Our target is a bulb-type lectin domain-containing protein from Streptomyces.

Here is the target sequence: MHSDRMRITMRAGGDLVISDENGTVRWSSGTTGQNNYATFKADGELVVRSAYQHTLWSSRTGGHTGAKLVIQNDGNVTILSSGDQTLWAAGTQH

And here is the starting nanobody, numbered sequentially like the target: DVQLVESGGGLVQAGGSLGLSCAASGTISSNNWMGWYRQAPGKQREMVATSNSRGNGFYADSAKGRFTISRDNAKNTVYLQMNSLKPEDTAVYYCNYIAVTVFDRDSEYWGQGTQVTVSS

Predicted starting complex, target first:
């Protein structure tokens, strides 16, 4: 079964969410704040930051050059090392 | 890739003013942050001011009321107007660019820095 409708969205209230094809939120960073943003760093770390550049949430996957953020066919969202080892997973498979 | 070119640093007397400029070129995301950081000798780099692509400005406590960040999105350029300068503002000032995306690697870029020296 293929799922191609997972969506990663920064909500206006500052929460990074992963939603399925029906709009159901399946994962949340749990962050609040106006003007929060998310970025995937070159070292493989996914972060949510404030407008003042404070890190509010982190996948804690830094130090992995070549890592990638992947939406899997089963709907999971993962950070994989360059050798395809799972470093972090949202657990959004369904 | 993004390249950043800073200008405007120099030597100024305490109480004076100085304007910094940073032009971004290359593949510029429509949703980005640009900002100014500084590093004095022996200290960690600290945020001074940041601006989102809508032009909202955010300031460290040390900069509030004295510094103004602004940007010209047509030129992909960010400015820092520094007024009422103090000797403790002496530092290398760095321009920063961050693309707001989770799918691109290397979403953050830095300029080479420009020295600001405030003499008493």
């Amino acid at each position: 079964m293929h799922s191609d409708r997972m969506r990663i969205t920064m909500r206006a209230g500052g929460d990074l969410v992963i939603s399925d094809e029906n709009g159901t939120v399946r994962w949340s960073s749990g962050t609040t704040g106006q003007n929060n943003y998310a970025t995937f760093k070159a070292d493989g770390e996914l972060v949510v930051r404030s407008a003042y550049q404070h890190t509010l949430w982190s996948s804690r996957t830094g130090g992995h050059t070549g890592a990638k953020l992947v939406i899997q066919n089963d709907g999971n969202v993962t950070i994989l090392s360059s050798g395809d080892q799972t470093l972090w997973a949202a657990g959004t498979q369904h | 890739d993004v390249q950043l070119v800073e200008s405007g640093g120099g030597l100024v007397q305490a109480g004076g003013s100085l304007g910094l400029s940073c032009a971004a070129s290359g593949t510029i995301s429509s949703n980005n942050w640009m900002g100014w950081y500084r590093q004095a000798p022996g200290k960690q780099r600290e945020m001074v001011a940041t601006s989102n692509s809508r032009g909202n400005g955010f300031y460290a406590d040390s900069a509030k009321g004295r510094f103004t960040i602004s940007r010209d999105n047509a030129k992909n350029t960010v400015y820092l107007q520094m007024n009422s300068l103090k000797p403790e503002d002496t530092a290398v000032y760095y321009c920063n660019y961050i693309a707001v995306t989770v799918f691109d690697r290397d979403s953050e870029y830095w300029g080479q820095g420009t020295q600001v020296t405030v003499s008493s």

Every structure and outcome you will meet is a computed prediction, with no affinity actually measured.

We begin with F58K and V100I in the nanobody. F58, in CDR2, rests against target N35, A51 and Y52, while V100, in CDR3, sits on target Y37. In the prediction, the pair appears to impair binding severely, and no reliable complex emerges. Trading an aromatic ring for a flexible, charged chain may cost packing, although either mutation could be responsible.

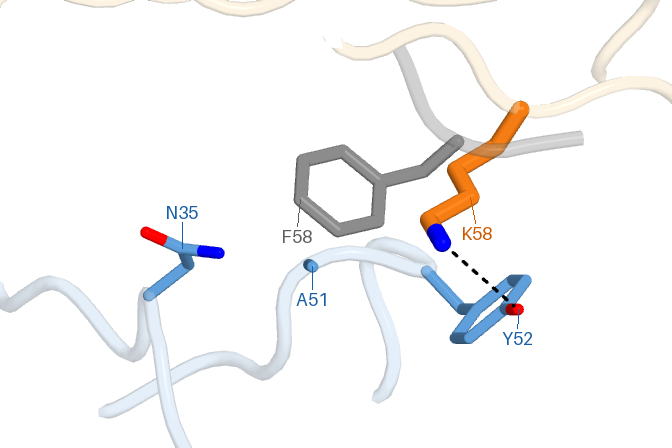
F58K beside target N35, A51 and Y52, with the old side chain in gray, the new one in orange and target residues in blue. In every panel, a dashed line is a polar contact in that particular model; the discussion ignores those that don't recur across predictions.

The next design combines F58V, at the same ring, with D104E, at a CDR3 residue that only grazes target F40. With these mutations, predicted binding weakens sharply, and the nanobody has no dependable placement. Valine is hydrophobic, but it may be too short to cover what phenylalanine covers.

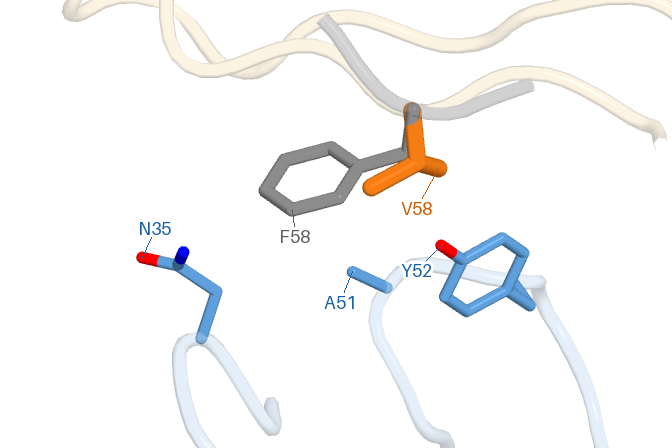
F58V with target N35, A51 and Y52.

Now take N52L and E108Q. The nanobody's N52, in CDR2, hydrogen-bonds to target N35, and E108, in CDR3, forms a salt bridge with target R49. Versus the running best, still our starting sequence, this variant is predicted to be much the weaker binder. There is no trustworthy pose to inspect. Leucine has no side-chain hydrogen bond to offer and glutamine has no charge, so either loss might matter.

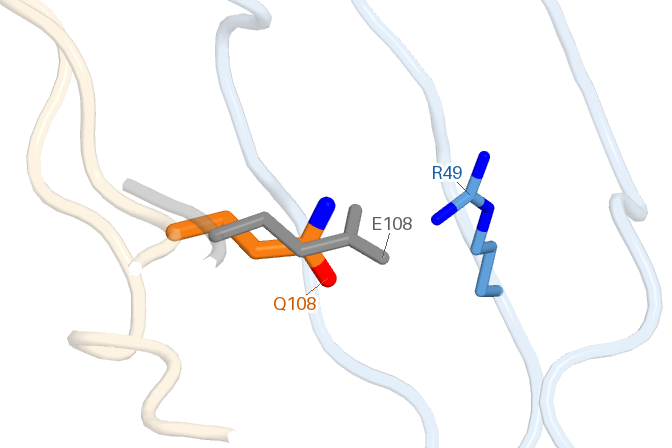
E108Q with target R49.

Then come Y59K and S107A. Y59, in CDR2, brushes target Y52, and S107, in CDR3, hydrogen-bonds to target T39. The prediction marks this variant as strongly affinity-lowering, and leaves its placement uncertain. It is tempting to blame the missing serine hydroxyl, but the tyrosine may support its own loop, and the contacts cannot settle the matter.

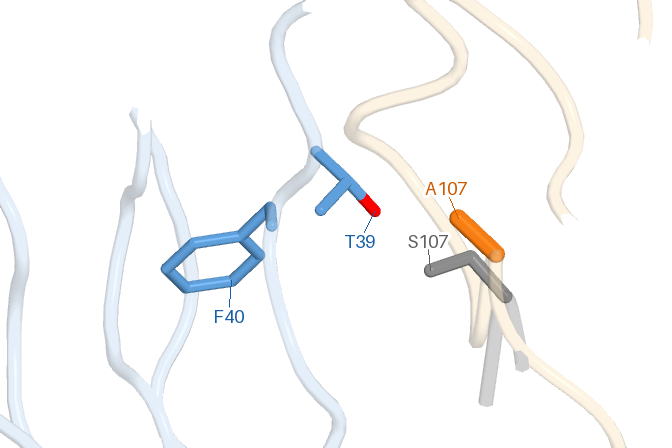
S107A with target T39 and F40.

We turn to W33L and R105L. W33, in CDR1, lies against target N35, Y37 and A51, whereas R105, in CDR3, hardly reaches target F40. All told, the variant is expected to bind far more weakly, and it finds no convincing pose. Leucine probably cannot replace the broad, flat face of tryptophan.

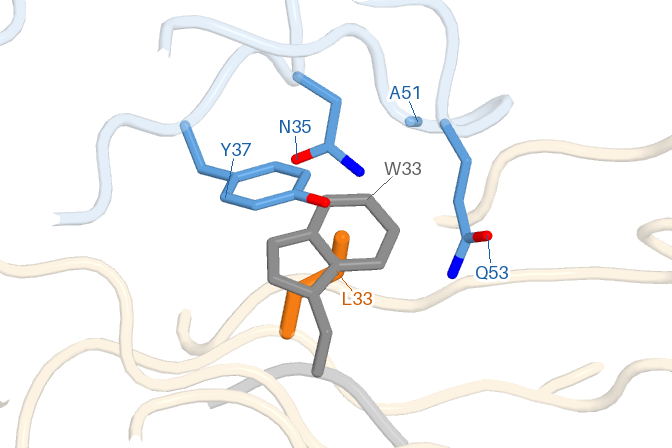
W33L with target N35, Y37, A51 and Q53.

Consider Y59R with D106R. Y59 skims target Y52, and D106, in CDR3, skims target A42. These mutations appear to impair predicted binding badly, with no reliable complex. Such light contacts do not explain the loss. The added positive charge is one suspect, and so is removing Y59, a change shared with the Y59K design.

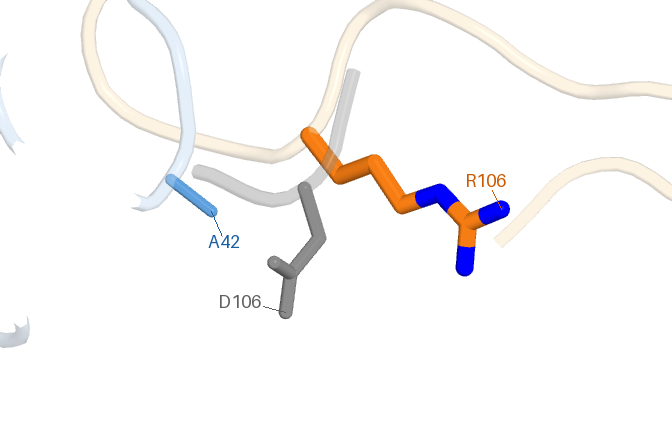
D106R with target A42.

Next we pair W33E and D104Q, changing the ring against target N35, Y37 and A51 and the residue at the edge of target F40. With this pair, computed binding weakens greatly, and the pose is unresolved. A charged carboxylate seems a poor substitute for an aromatic face here, though we cannot separate its effect from that of D104Q.

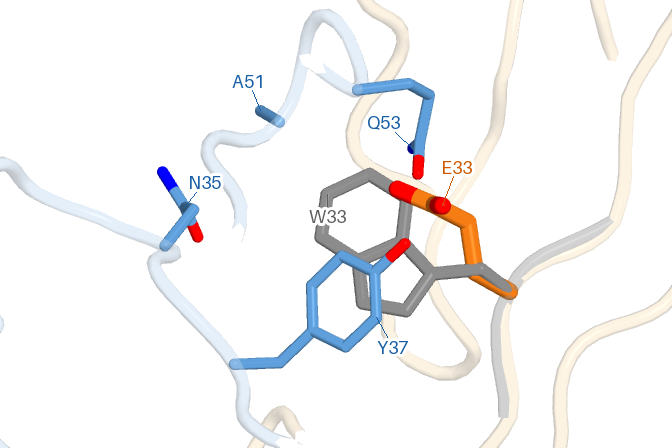
W33E laid onto the earlier design's pose, with target N35, Y37, A51 and Q53.

Now look at V102I and R105A, both in CDR3. V102 nestles among target I8, A38, T39, L46 and L69, and R105 has only its glancing contact with target F40. Versus the running best, this variant is predicted to be the stronger binder, so we carry both mutations forward.

I102 keeps the valine's partners and also reaches target M1. A105 settles against target F40, and its backbone hydrogen-bonds to the backbone of target A42. Plausibly, the extra carbon fills a largely hydrophobic pocket more fully while the small alanine lets the loop come closer. We cannot divide the credit between them.

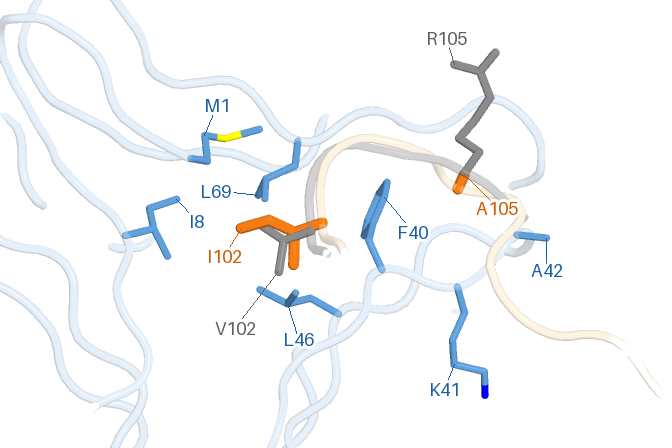
V102I and R105A with target M1, I8, F40, K41, A42, L46 and L69.

On that background we try F103Y and S107P. F103, in CDR3, leans on target M1, and S107 now hydrogen-bonds to target T39 and the backbone of target F40. This variant is annotated as affinity-enhancing in the prediction, and it becomes the running best.

Y103 still leans on target M1. P107 gives up the serine's hydrogen bonds and lies against target T39 and K41, while the nanobody's D106 gains packing against target A42. Proline may hold the loop in a helpful shape, though the tyrosine could also contribute. Evidently a hydroxyl at position 107 is dispensable in this setting.

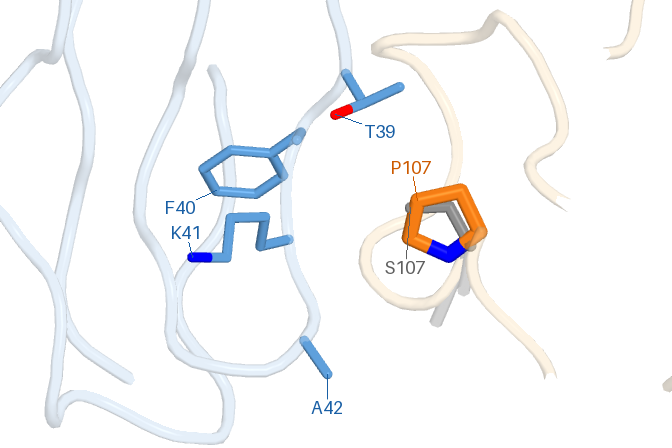
S107P with target T39, F40, K41 and A42.

Our next mutations are N56D, in CDR2, and D104T. The original residues make only faint contact, with target N35 and F40 respectively. All told, the variant is predicted to bind more strongly, and we keep both changes.

The new side chains remain peripheral, so their own contacts do not explain the gain. What shifts is the neighboring stretch of CDR3. D106 exchanges its packing on target A42 for backbone hydrogen bonds with the backbones of target F40 and A42. A105 loses its bond to target A42, and P107 moves off target T39 and onto A42. The benefit may come from this reseating of the loop.

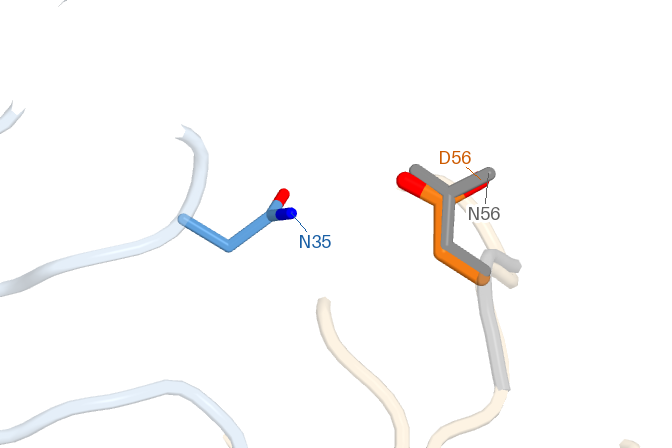
N56D with target N35.

Here are W33Y and D106Q. W33 covers target N35, Y37 and A51, and D106 makes the backbone bonds we just met. The pair appears to have essentially no effect on predicted binding, so the running best stays.

Y33 still packs against target Y37 and A51, and hydrogen-bonds to the backbone of target N35. Q106 preserves the backbone bonds, and the backbones of nanobody A99 and T101 gain bonds to target T39. Another aromatic ring seems able to do the tryptophan's job. Notice, too, that new hydrogen bonds need not bring a net gain.

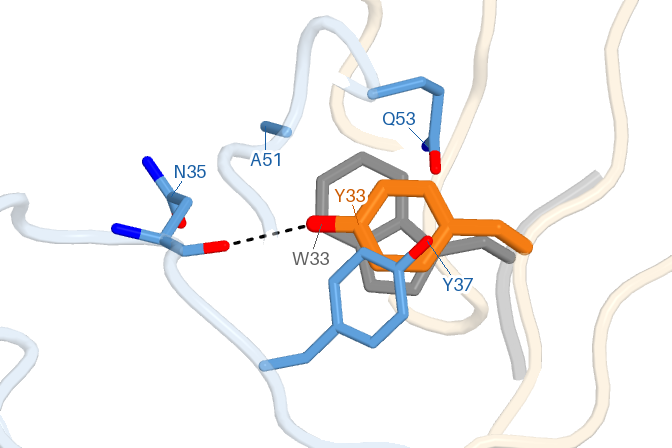
W33Y with target N35, Y37, A51 and Q53.

We move to W33P and R54P. Besides the ring on target N35, Y37 and A51, this changes a CDR2 arginine that hydrogen-bonds to target N35. With these prolines, modelled binding weakens drastically, and no credible pose remains. Proline offers neither an aromatic face nor a hydrogen-bond donor, and it may also distort either loop.

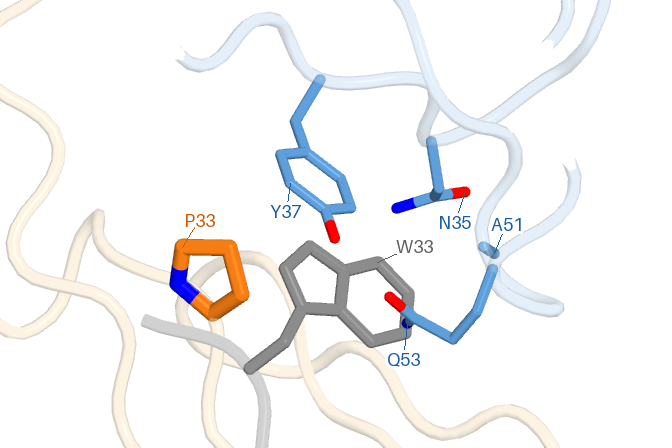
W33P with target N35, Y37, A51 and Q53.

Now we test Y103F and A105S. In the running best, Y103 only brushes target M1, while A105 fits against target F40 and A42. Versus that design, the variant is predicted to be the weaker binder, and we set it aside.

F103 has no persistent contact with the target, S105 merely grazes target K41 and A42, and D106 loses its backbone bond to target A42. A polar hydroxyl may suit the snug site at 105 less well than a plain methyl group, but the reversion at 103 could share the blame.

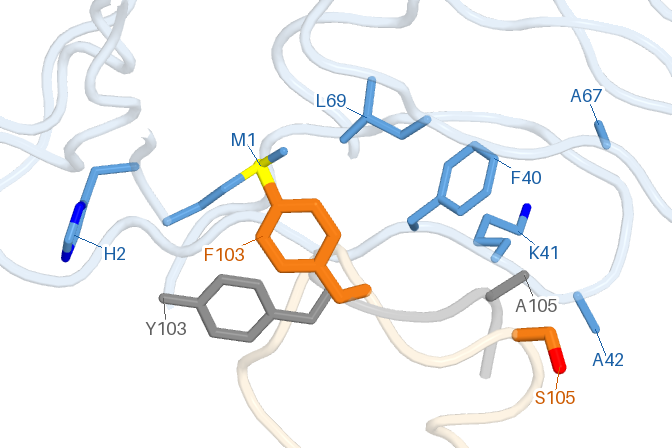
A105S and Y103F with target M1, H2, F40, K41, A42, A67 and L69.

Take D106H with P107A. D106 bonds through its backbone to target F40 and A42, and P107 rests on target A42. The prediction classes this variant as affinity-preserving, and the running best is unchanged.

H106 keeps those bonds, A107 touches target A42 only lightly, and the backbone of nanobody A99 gains a bond to target T39. Position 106 probably tolerates histidine and glutamine because it works through its main chain. Alanine is acceptable at 107 here, which cautions us against blaming it alone for the Y59K, S107A result.

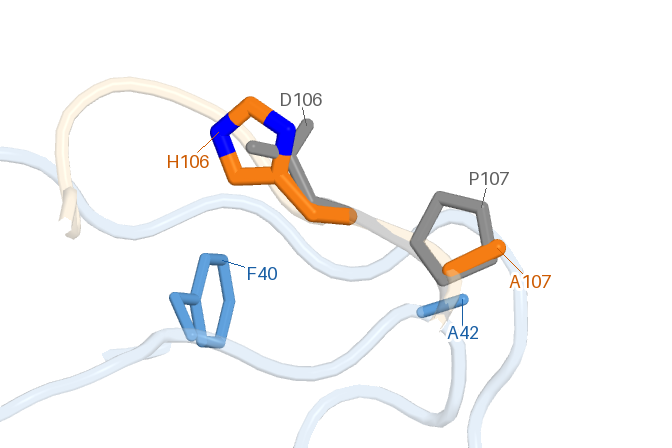
D106H and P107A with target F40 and A42.

Next are N52I and I102N. The nanobody's N52 by now scarcely meets target N35, whereas I102 is surrounded by target M1, I8, A38, T39, F40, L46 and L69. All told, this variant is expected to bind much more weakly, with no dependable pose. Putting a polar amide into that greasy pocket is the likelier cause, although both designs with a hydrophobic residue at 52 fare badly.

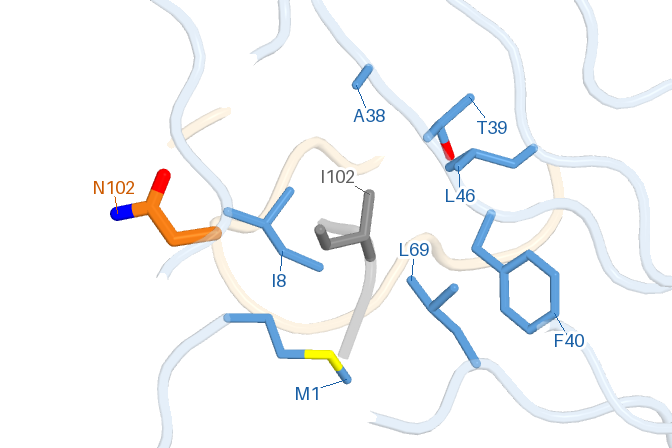
I102N laid onto the earlier design's pose, with target M1, I8, A38, T39, F40, L46 and L69.

We come to F58L and T104V. F58 spans target N35, A51 and Y52, and T104 sits at the fringe of target F40. In the prediction, these mutations appear to impair binding severely, so we keep neither.

L58 holds on to target A51 and Y52 but no longer packs against N35, and V104 stays at the fringe. Together with the lysine and valine variants at 58, this suggests that the ring matters, though losing the threonine hydroxyl may also hurt.

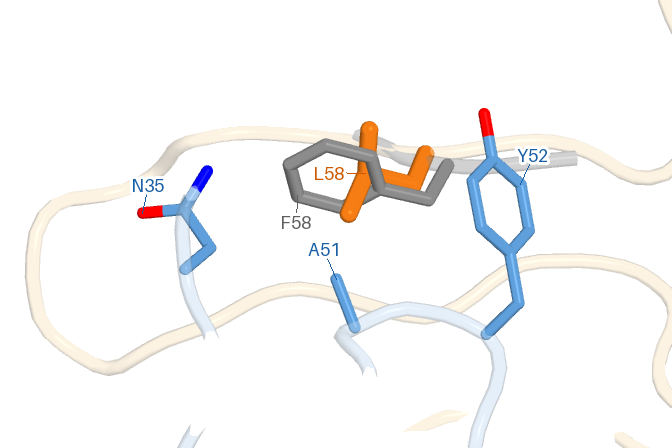
F58L with target N35, A51 and Y52.

The best design overall therefore carries N56D, V102I, F103Y, D104T, R105A and S107P. It has a confidently modelled interface and is predicted to bind far better than the start.

Here is its sequence: DVQLVESGGGLVQAGGSLGLSCAASGTISSNNWMGWYRQAPGKQREMVATSNSRGDGFYADSAKGRFTISRDNAKNTVYLQMNSLKPEDTAVYYCNYIAVTIYTADPEYWGQGTQVTVSS

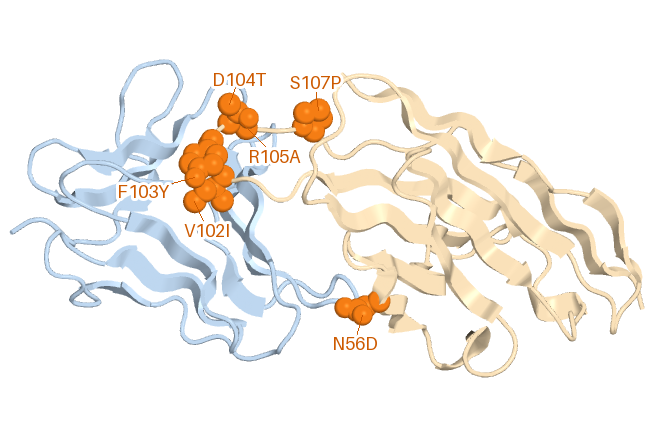
The final complex, with the target in pale blue, the nanobody in pale orange and the side chains that differ from the start as orange spheres.

So what does this target want? Bearing in mind that every mutation came with a partner, the predictions favor aromatic rings over the patch formed by target N35, Y37, A51 and Y52: tryptophan or tyrosine at nanobody position 33, and phenylalanine at 58. Around them, the nanobody retains M47 on target Y52, V100 on target Y37, and hydrogen bonds from T50 to the backbone of target A51 and from R54 to target N35. Its E108 keeps a negative charge opposite target R49.

In CDR3, the predictions favor a branched hydrophobic residue at 102, with isoleucine filling the pocket lined by target I8, L46 and L69. They favor a small, nonpolar residue at 105 and a loop that brings the backbone at 101 and 106 against the target's backbone around F40 and A42. The best design has tyrosine at 103 and threonine at 104, while 106 and 107 allow some variety.

What they disfavor are designs that remove the ring at 33 or 58, put a polar residue at 102 or 105, make 52 hydrophobic, or replace Y59 with a positive charge.